# Mutating a helical minibinder against a DUF4232 protein

Let us begin with the surface the binder covered: a stretch of strands and adjoining loops on a DUF4232 domain-containing protein from Streptomyces. Methionine, valine and threonine side chains lay there alongside histidines and charged residues.

Here is the target: MQITAERQDGPPYTHLTLSAKNTSGAGCEMKEYPHIHFLDNARGIVPPVAKSKPQAPVILEPGQSAYVAVRMSEGGRKESTETVKEFTVTLKANGGGMAVVKSPAPEGLSVNPQKWATGYWTTELRNGADDF

And here is the starting minibinder, 83 residues long: SRRRRFRALLIREFGEGIEQMARLLESLSPEERQRKGRNFQNIMLQELEGELSPEDLAALREIFEEIASEPDFNFDKAMKYLQ

Modelled complex:
Amino acid sequence: MQITAERQDGPPYTHLTLSAKNTSGAGCEMKEYPHIHFLDNARGIVPPVAKSKPQAPVILEPGQSAYVAVRMSEGGRKESTETVKEFTVTLKANGGGMAVVKSPAPEGLSVNPQKWATGYWTTELRNGADDF
Amino acid sequence: SRRRRFRALLIREFGEGIEQMARLLESLSPEERQRKGRNFQNIMLQELEGELSPEDLAALREIFEEIASEPDFNFDKAMKYLQ
Repeated sequence: MQITAERQDGPPYTHLTLSAKNTSGAGCEMKEYPHIHFLDNARGIVPPVAKSKPQAPVILEPGQSAYVAVRMSEGGRKESTETVKEFTVTLKANGGGMAVVKSPAPEGLSVNPQKWATGYWTTELRNGADDF
Repeated sequence: SRRRRFRALLIREFGEGIEQMARLLESLSPEERQRKGRNFQNIMLQELEGELSPEDLAALREIFEEIASEPDFNFDKAMKYLQ
């Protein structure tokens, strides 16, 4: 699995788009949403949004990509954030497909554990970038 | 053997992440290397909780703890230990 992260419109940079490409020779069932650890494992994964999850999991055939928007923070002037230079993400329904993703920005990513959230995987780039 | 099964599983499902973490750790102090390495091991164990039997998960946790007790944590040594 190949993972890329891109910051969405900013400043302030509050959201990422994650893109996951199946670089293997076999079909891959994705988790409903990425299991993201921005911080230590004890701080937990980024939770999914309260919206309805998709009816069926995404199955990526070889060479296909999925997308998801991730909120790191809300961008408030008084908002408390922590800076990270990399994070881990686990992608496949069987618990595999882990990657260590470097921050797309040299100054790092500002994350807020009280506000962070992830969307659900989609094969439509526009839907994966939906604002929340 | 159980160790060879674990090595095959870790390489297949986490091998890219393991290599990426190993490169990240090369630039860190021994203390930060151990802390981040232990954290990464714990993430892997969490992701396997639904995939391994409780017995296999406990055995893998013990192997990870033995590896993490090394003063200079090293993923290359960890992969060799599983052979």

All the structures and binding outcomes you will meet were computed, and none was measured. Each trial made one mutation in the best design so far.

## Trial 1: F40G

We start in binder helix 3, where Phe40 rested against the target's Thr88 and Met98. F40G was expected to lower affinity for the target. Glycine kept no lasting contact, so removing the ring probably left a gap over the strands.

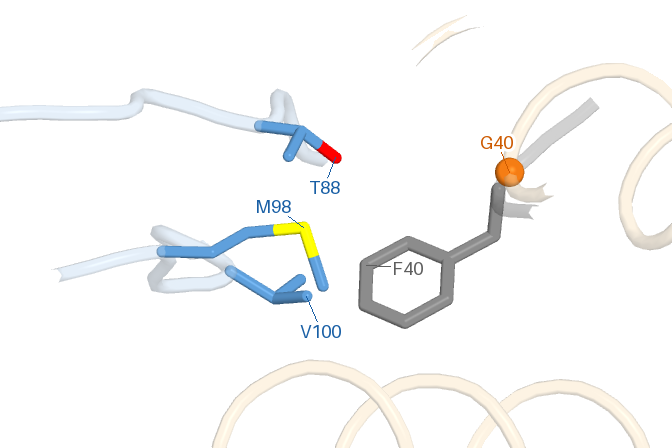
F40G, with the old side chain in gray, the new residue in orange, and target Thr88, Met98 and Val100 in blue. In every panel, a dashed line is a polar contact in that particular model; only those that persist from model to model count as bonds in the text.

## Trial 2: M44R

One turn along, binder Met44 only grazed target Met98. Relative to the best design so far, M44R was predicted to bind worse. Arginine lay against that methionine, but binder Gly17 lost its backbone hydrogen bond to it. A charge may have suited this nonpolar spot poorly.

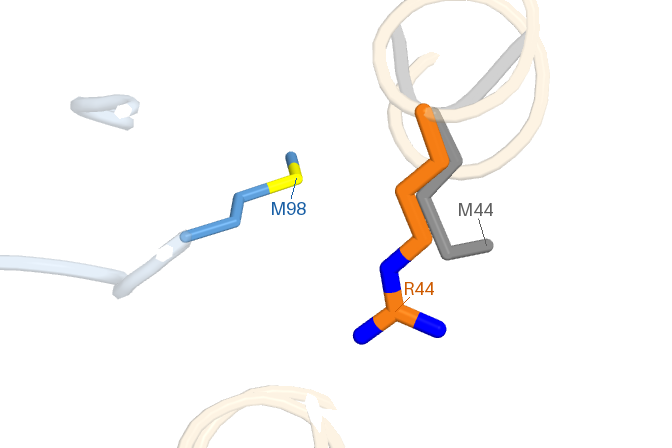
M44R beside target Met98.

## Trial 3: L24K

In helix 2, binder Leu24 leaned on target Glu86. L24K was expected to weaken binding greatly. Lysine did form a salt bridge with Glu86, while binder Met21 lost touch with target Val100. Perhaps the charge pair could not repay the loss of leucine's hydrophobic packing.

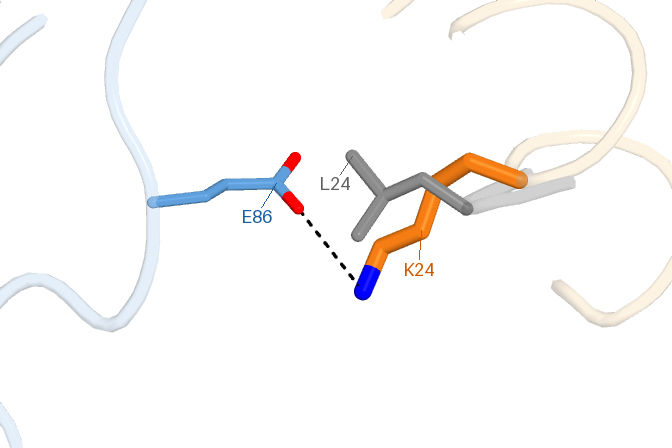
L24K beside target Glu86.

## Trial 4: E13Q

Binder Glu13, in helix 1, shared a backbone hydrogen bond with target Gly97. E13Q was expected to leave affinity intact, and was not kept. The bond survived, as makes sense for a contact needing no side chain.

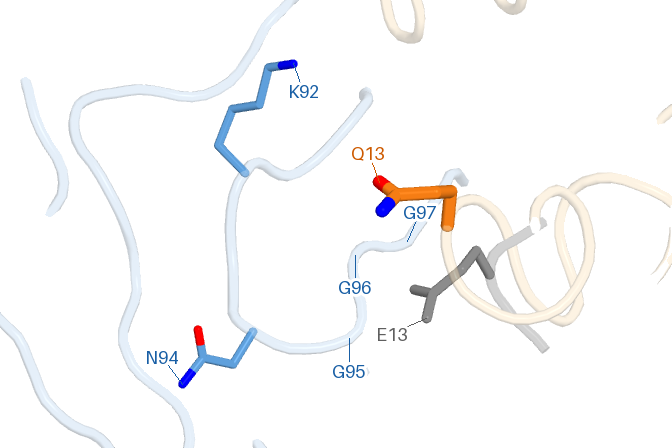
E13Q near target Lys92 and Gly97.

## Trial 5: E47F

Now take binder Glu47 in helix 3, which formed a salt bridge with target Lys31, hydrogen-bonded to His35 and touched Thr90. Compared with the best design so far, E47F was predicted to bind far worse. Phenylalanine contacted target His35, Thr90, Leu91 and Lys92, but this apparently could not replace the carboxylate's polar interactions.

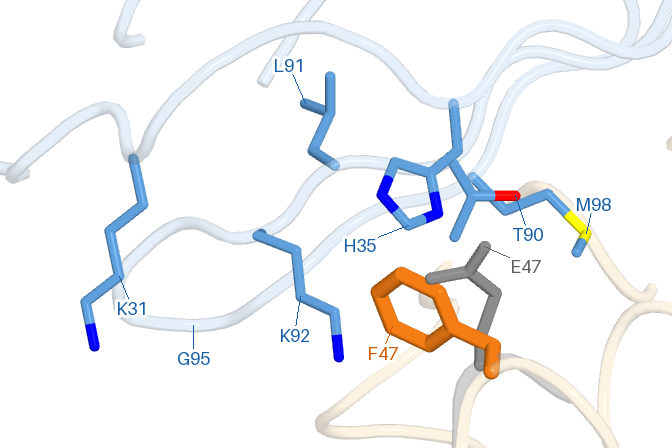
E47F among target Lys31, His35, Thr90 and Lys92.

## Trial 6: I43Y

Binder Ile43, also in helix 3, sat against target His37 and Asn41. I43Y was expected to leave binding as it was, so isoleucine stayed. Tyrosine reached target His37, Thr88 and Met98 and hydrogen-bonded to Thr90, but losses elsewhere may have cancelled those gains.

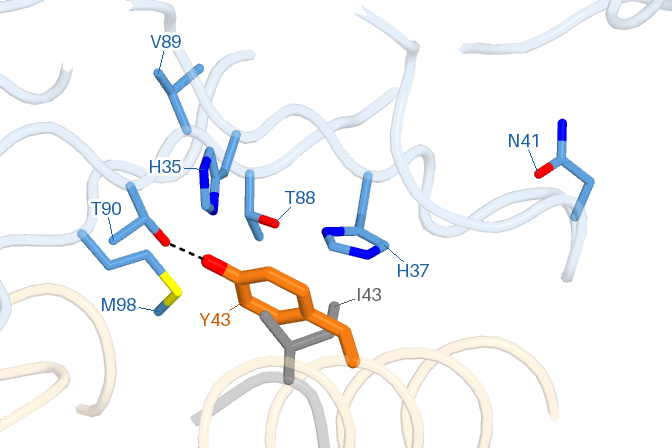
I43Y with target His37, Asn41, Thr88, Thr90 and Met98.

## Trial 7: E47L

We return to binder Glu47, the partner of target Lys31, His35 and Thr90. E47L was expected to reduce affinity. Leucine only brushed the surface, and the missing salt bridge and hydrogen bond were a likely cost.

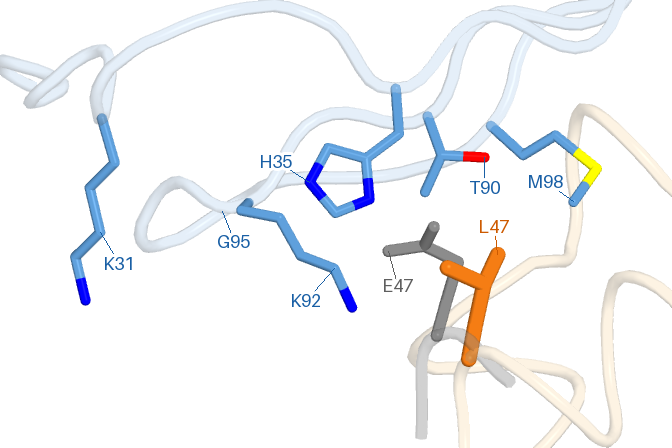
E47L near target Lys31, His35 and Thr90.

## Trial 8: E13K

What about reversing the charge of binder Glu13, whose backbone held target Gly97? E13K was predicted to bind about as well as the best design so far, and was set aside. The backbone bond persisted again, suggesting that charge mattered little here.

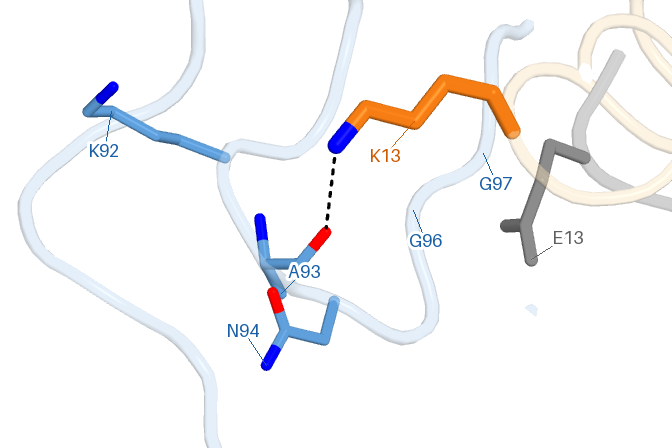
E13K near target Lys92, Asn94 and Gly97.

## Trial 9: N42E

Binder Asn42, in helix 3, lay against Asn41 in a target loop. N42E was expected to improve binding, and it was carried forward. Glutamate hardly touched that asparagine, and no new contact explained the gain. Loosening this contact may have let the loop sit more favorably.

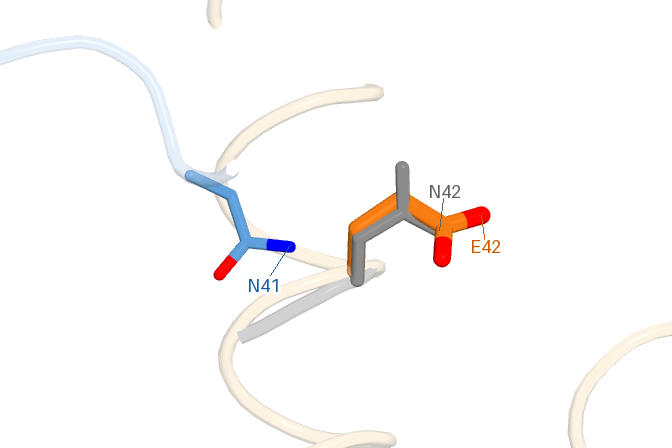
N42E beside target Asn41.

## Trial 10: L28Y

Leu28, in the binder loop between helices 2 and 3, had no lasting contact with the target. L28Y was expected to raise affinity, and it joined N42E in the best design so far. Tyrosine lay against target Glu86 and hydrogen-bonded to it, probably thanks to its longer reach and its hydroxyl. Binder Phe14 and Asn39 also gained hydrogen bonds to the target's backbone.

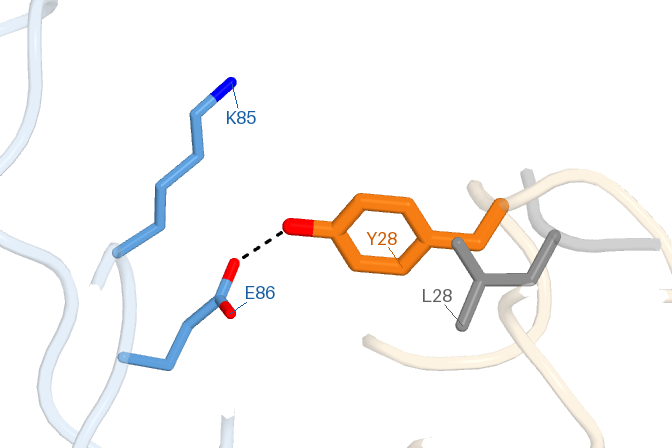
L28Y with target Lys85 and Glu86.

## Trial 11: E42N

Next, binder Glu42, by now free of any stable target contact, went back to asparagine. Relative to L28Y/N42E, the E42N variant was predicted to bind far worse. Binder residues 39, 42 and 43 engaged target Asn41, while contacts with target Leu39, Asp40 and Met98 were lost. Glutamate may therefore have helped indirectly, by discouraging that arrangement.

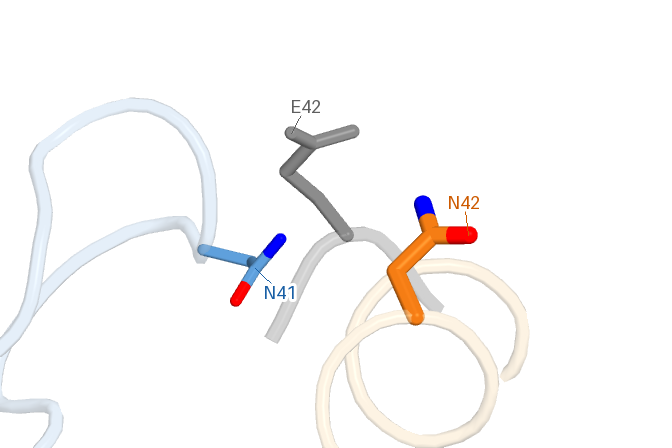
E42N beside target Asn41.

## Trial 12: E13Q

In L28Y/N42E, binder Glu13 only skimmed the target around Lys92 and Gly97. E13Q was expected to leave binding unchanged, and was not adopted. The backbone bond to target Gly97 returned while binder Gln20 lost its bond to target Val100, possibly an even trade.

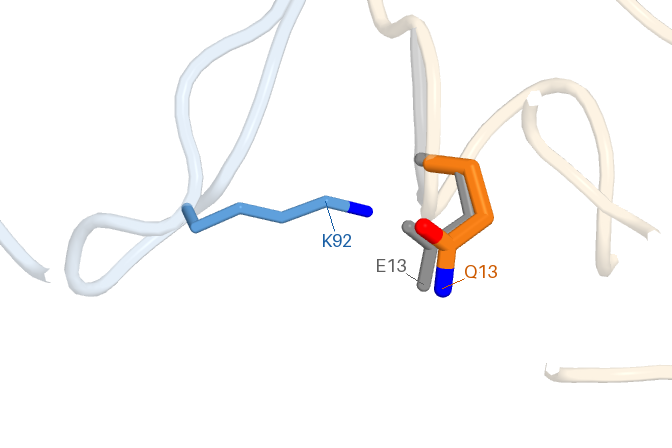
E13Q near target Lys92.

## Trial 13: N39F

From helix 3, binder Asn39 hydrogen-bonded to the backbone of target Leu39 and Asp40. N39F was expected to lower affinity sharply. Phenylalanine touched the target loop from Leu39 to Ala42 but made neither bond. That stretch of backbone seemed to need a polar partner.

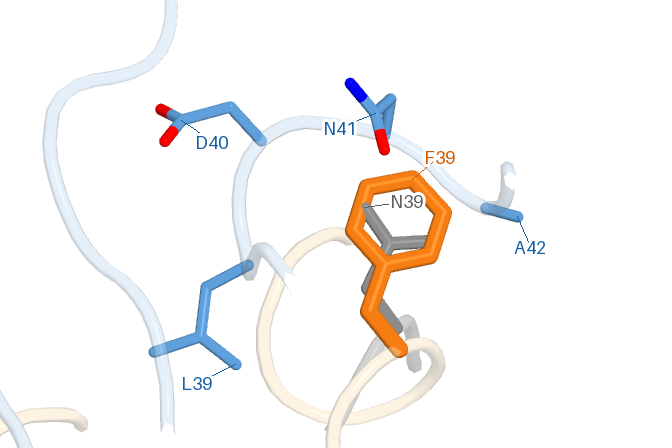
N39F with target Leu39, Asp40, Asn41 and Ala42.

## Trial 14: E47L

By this point binder Glu47 hydrogen-bonded to target His35 and His37. Against the best design so far, E47L was predicted to bind about the same, and glutamate stayed. Leucine nestled against both histidines and target Thr90. Why the difference from trial 7? Perhaps leucine fitted better now, and there was no salt bridge to target Lys31 to lose.

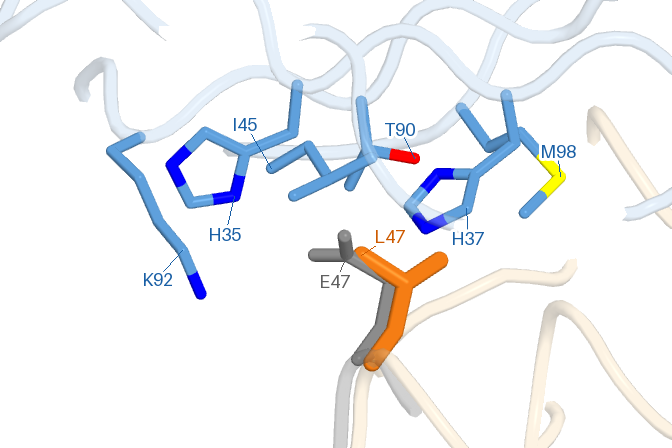
E47L among target His35, His37 and Thr90.

## Trial 15: Q46A

Next door, binder Gln46 touched target His37 and hydrogen-bonded to it. Q46A was expected to weaken binding. Alanine lost that hold, and contacts shifted toward target Asn41 much as in trial 11, so glutamine may have helped position helix 3.

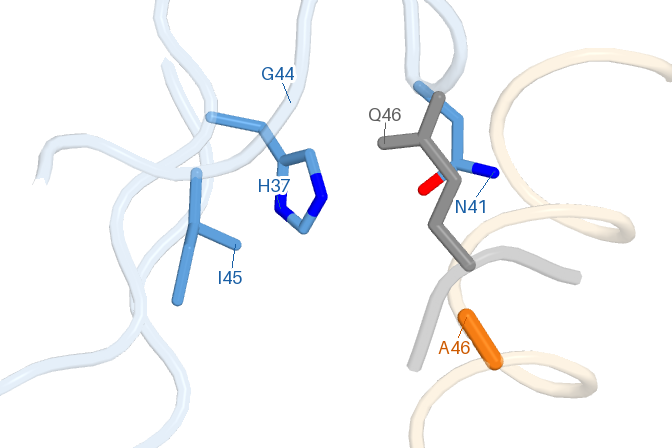
Q46A near target His37 and Asn41.

## Trial 16: N74S

Binder Asn74 sat in a loop with no regular target partner. N74S was expected to leave affinity intact, and was not retained. Serine found no partner either, which probably explains the indifference.

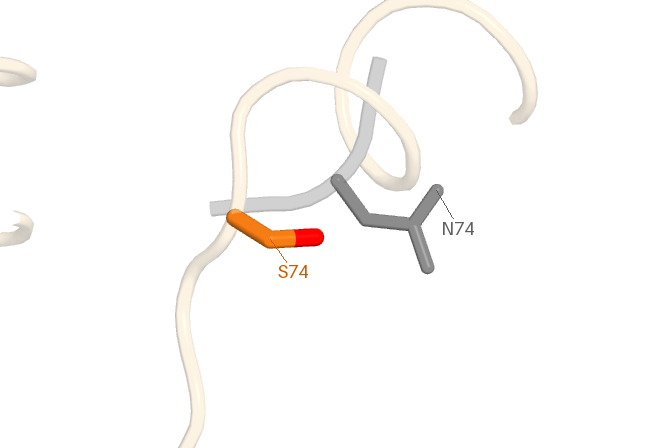
N74S, with no target residue near enough to draw.

## Trial 17: G17E

Binder Gly17, in helix 2, lightly brushed target Met98 and Val100. Relative to the best design so far, G17E was predicted to bind far worse. The complex could not be modelled reliably, so we have no contacts to read. Plausibly, there was no room for a long, charged side chain.

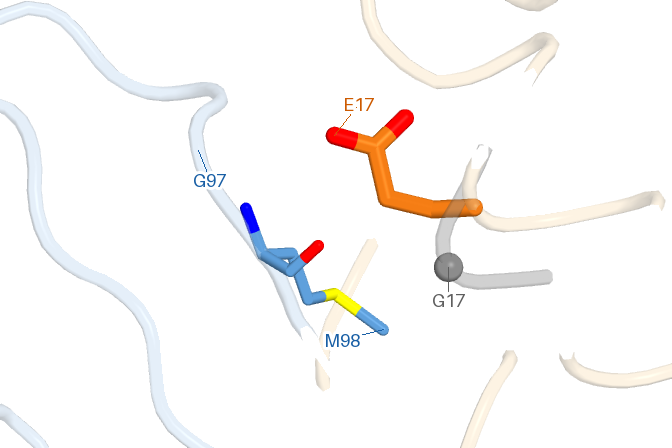
G17E near target Gly97 and Met98.

## Trial 18: Q46D

Here binder Gln46, the partner of target His37, became shorter and acidic. Q46D was expected to weaken binding. Aspartate hydrogen-bonded to target Asn41 instead, and binder Glu47 also lost its bond to target His37. Like alanine, aspartate may have lacked the reach.

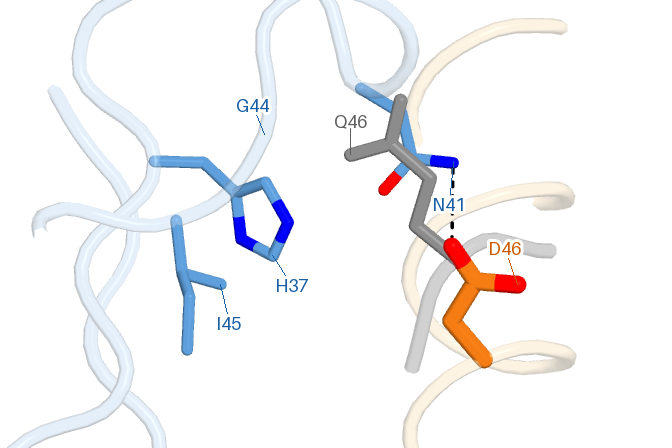
Q46D near target His37 and Asn41.

## Trial 19: Y28F

Binder Tyr28 hydrogen-bonded to target Glu86, and this mutation removed just its hydroxyl. Y28F was expected to lower affinity greatly. Phenylalanine scarcely met Glu86, and contacts again drifted toward target Asn41. Since leucine also fared worse than tyrosine, the hydroxyl looked like the decisive feature.

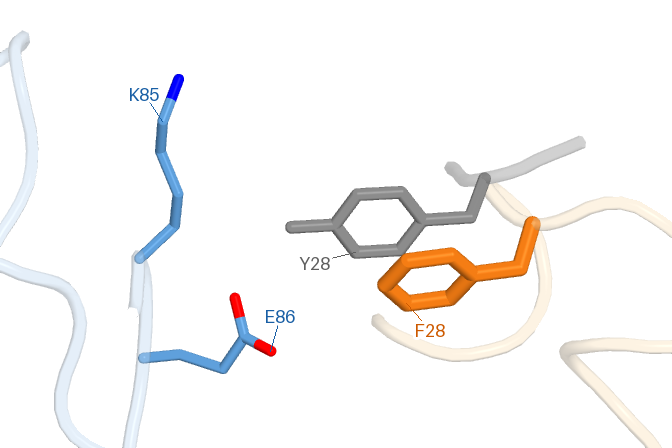
Y28F with target Lys85 and Glu86.

## The resulting design: L28Y/N42E

The best design overall carried L28Y/N42E. It was predicted to bind far better than the start, with a confidently modelled interface.

Here is its sequence: SRRRRFRALLIREFGEGIEQMARLLESYSPEERQRKGRNFQEIMLQELEGELSPEDLAALREIFEEIASEPDFNFDKAMKYLQ

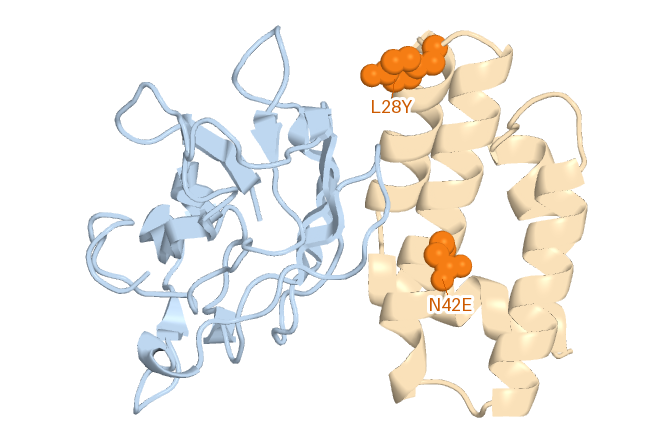
The whole final complex, with the target pale blue, the binder pale orange and the L28Y/N42E side chains as orange spheres.

So what did this target want? Over its strands, the predictions favored hydrophobic cover: binder Phe40 on target Thr88 and Met98, and binder Leu24 against target Glu86. Binder Phe14 and Met21 added packing, Gln20 bonded to the target's backbone, and Arg35 and Lys36 supplied salt bridges, though none of these five was mutated.

Around that patch, the predictions favored well-placed hydrogen bonds: binder Tyr28 to target Glu86, binder Asn39 to the target's loop backbone, and binder Gln46 to target His37. They preferred glutamate to asparagine at binder position 42, despite little direct contact. At position 47, leucine matched glutamate only in the improved design, while positions 13, 43 and 74 tolerated what was tried.

As for what to avoid, the predictions went against glutamate in place of binder Gly17, positive charges at positions 24 and 44, shorter side chains at 40 and 46, and phenylalanine in place of the hydrogen-bonding residues at 28, 39 and 47.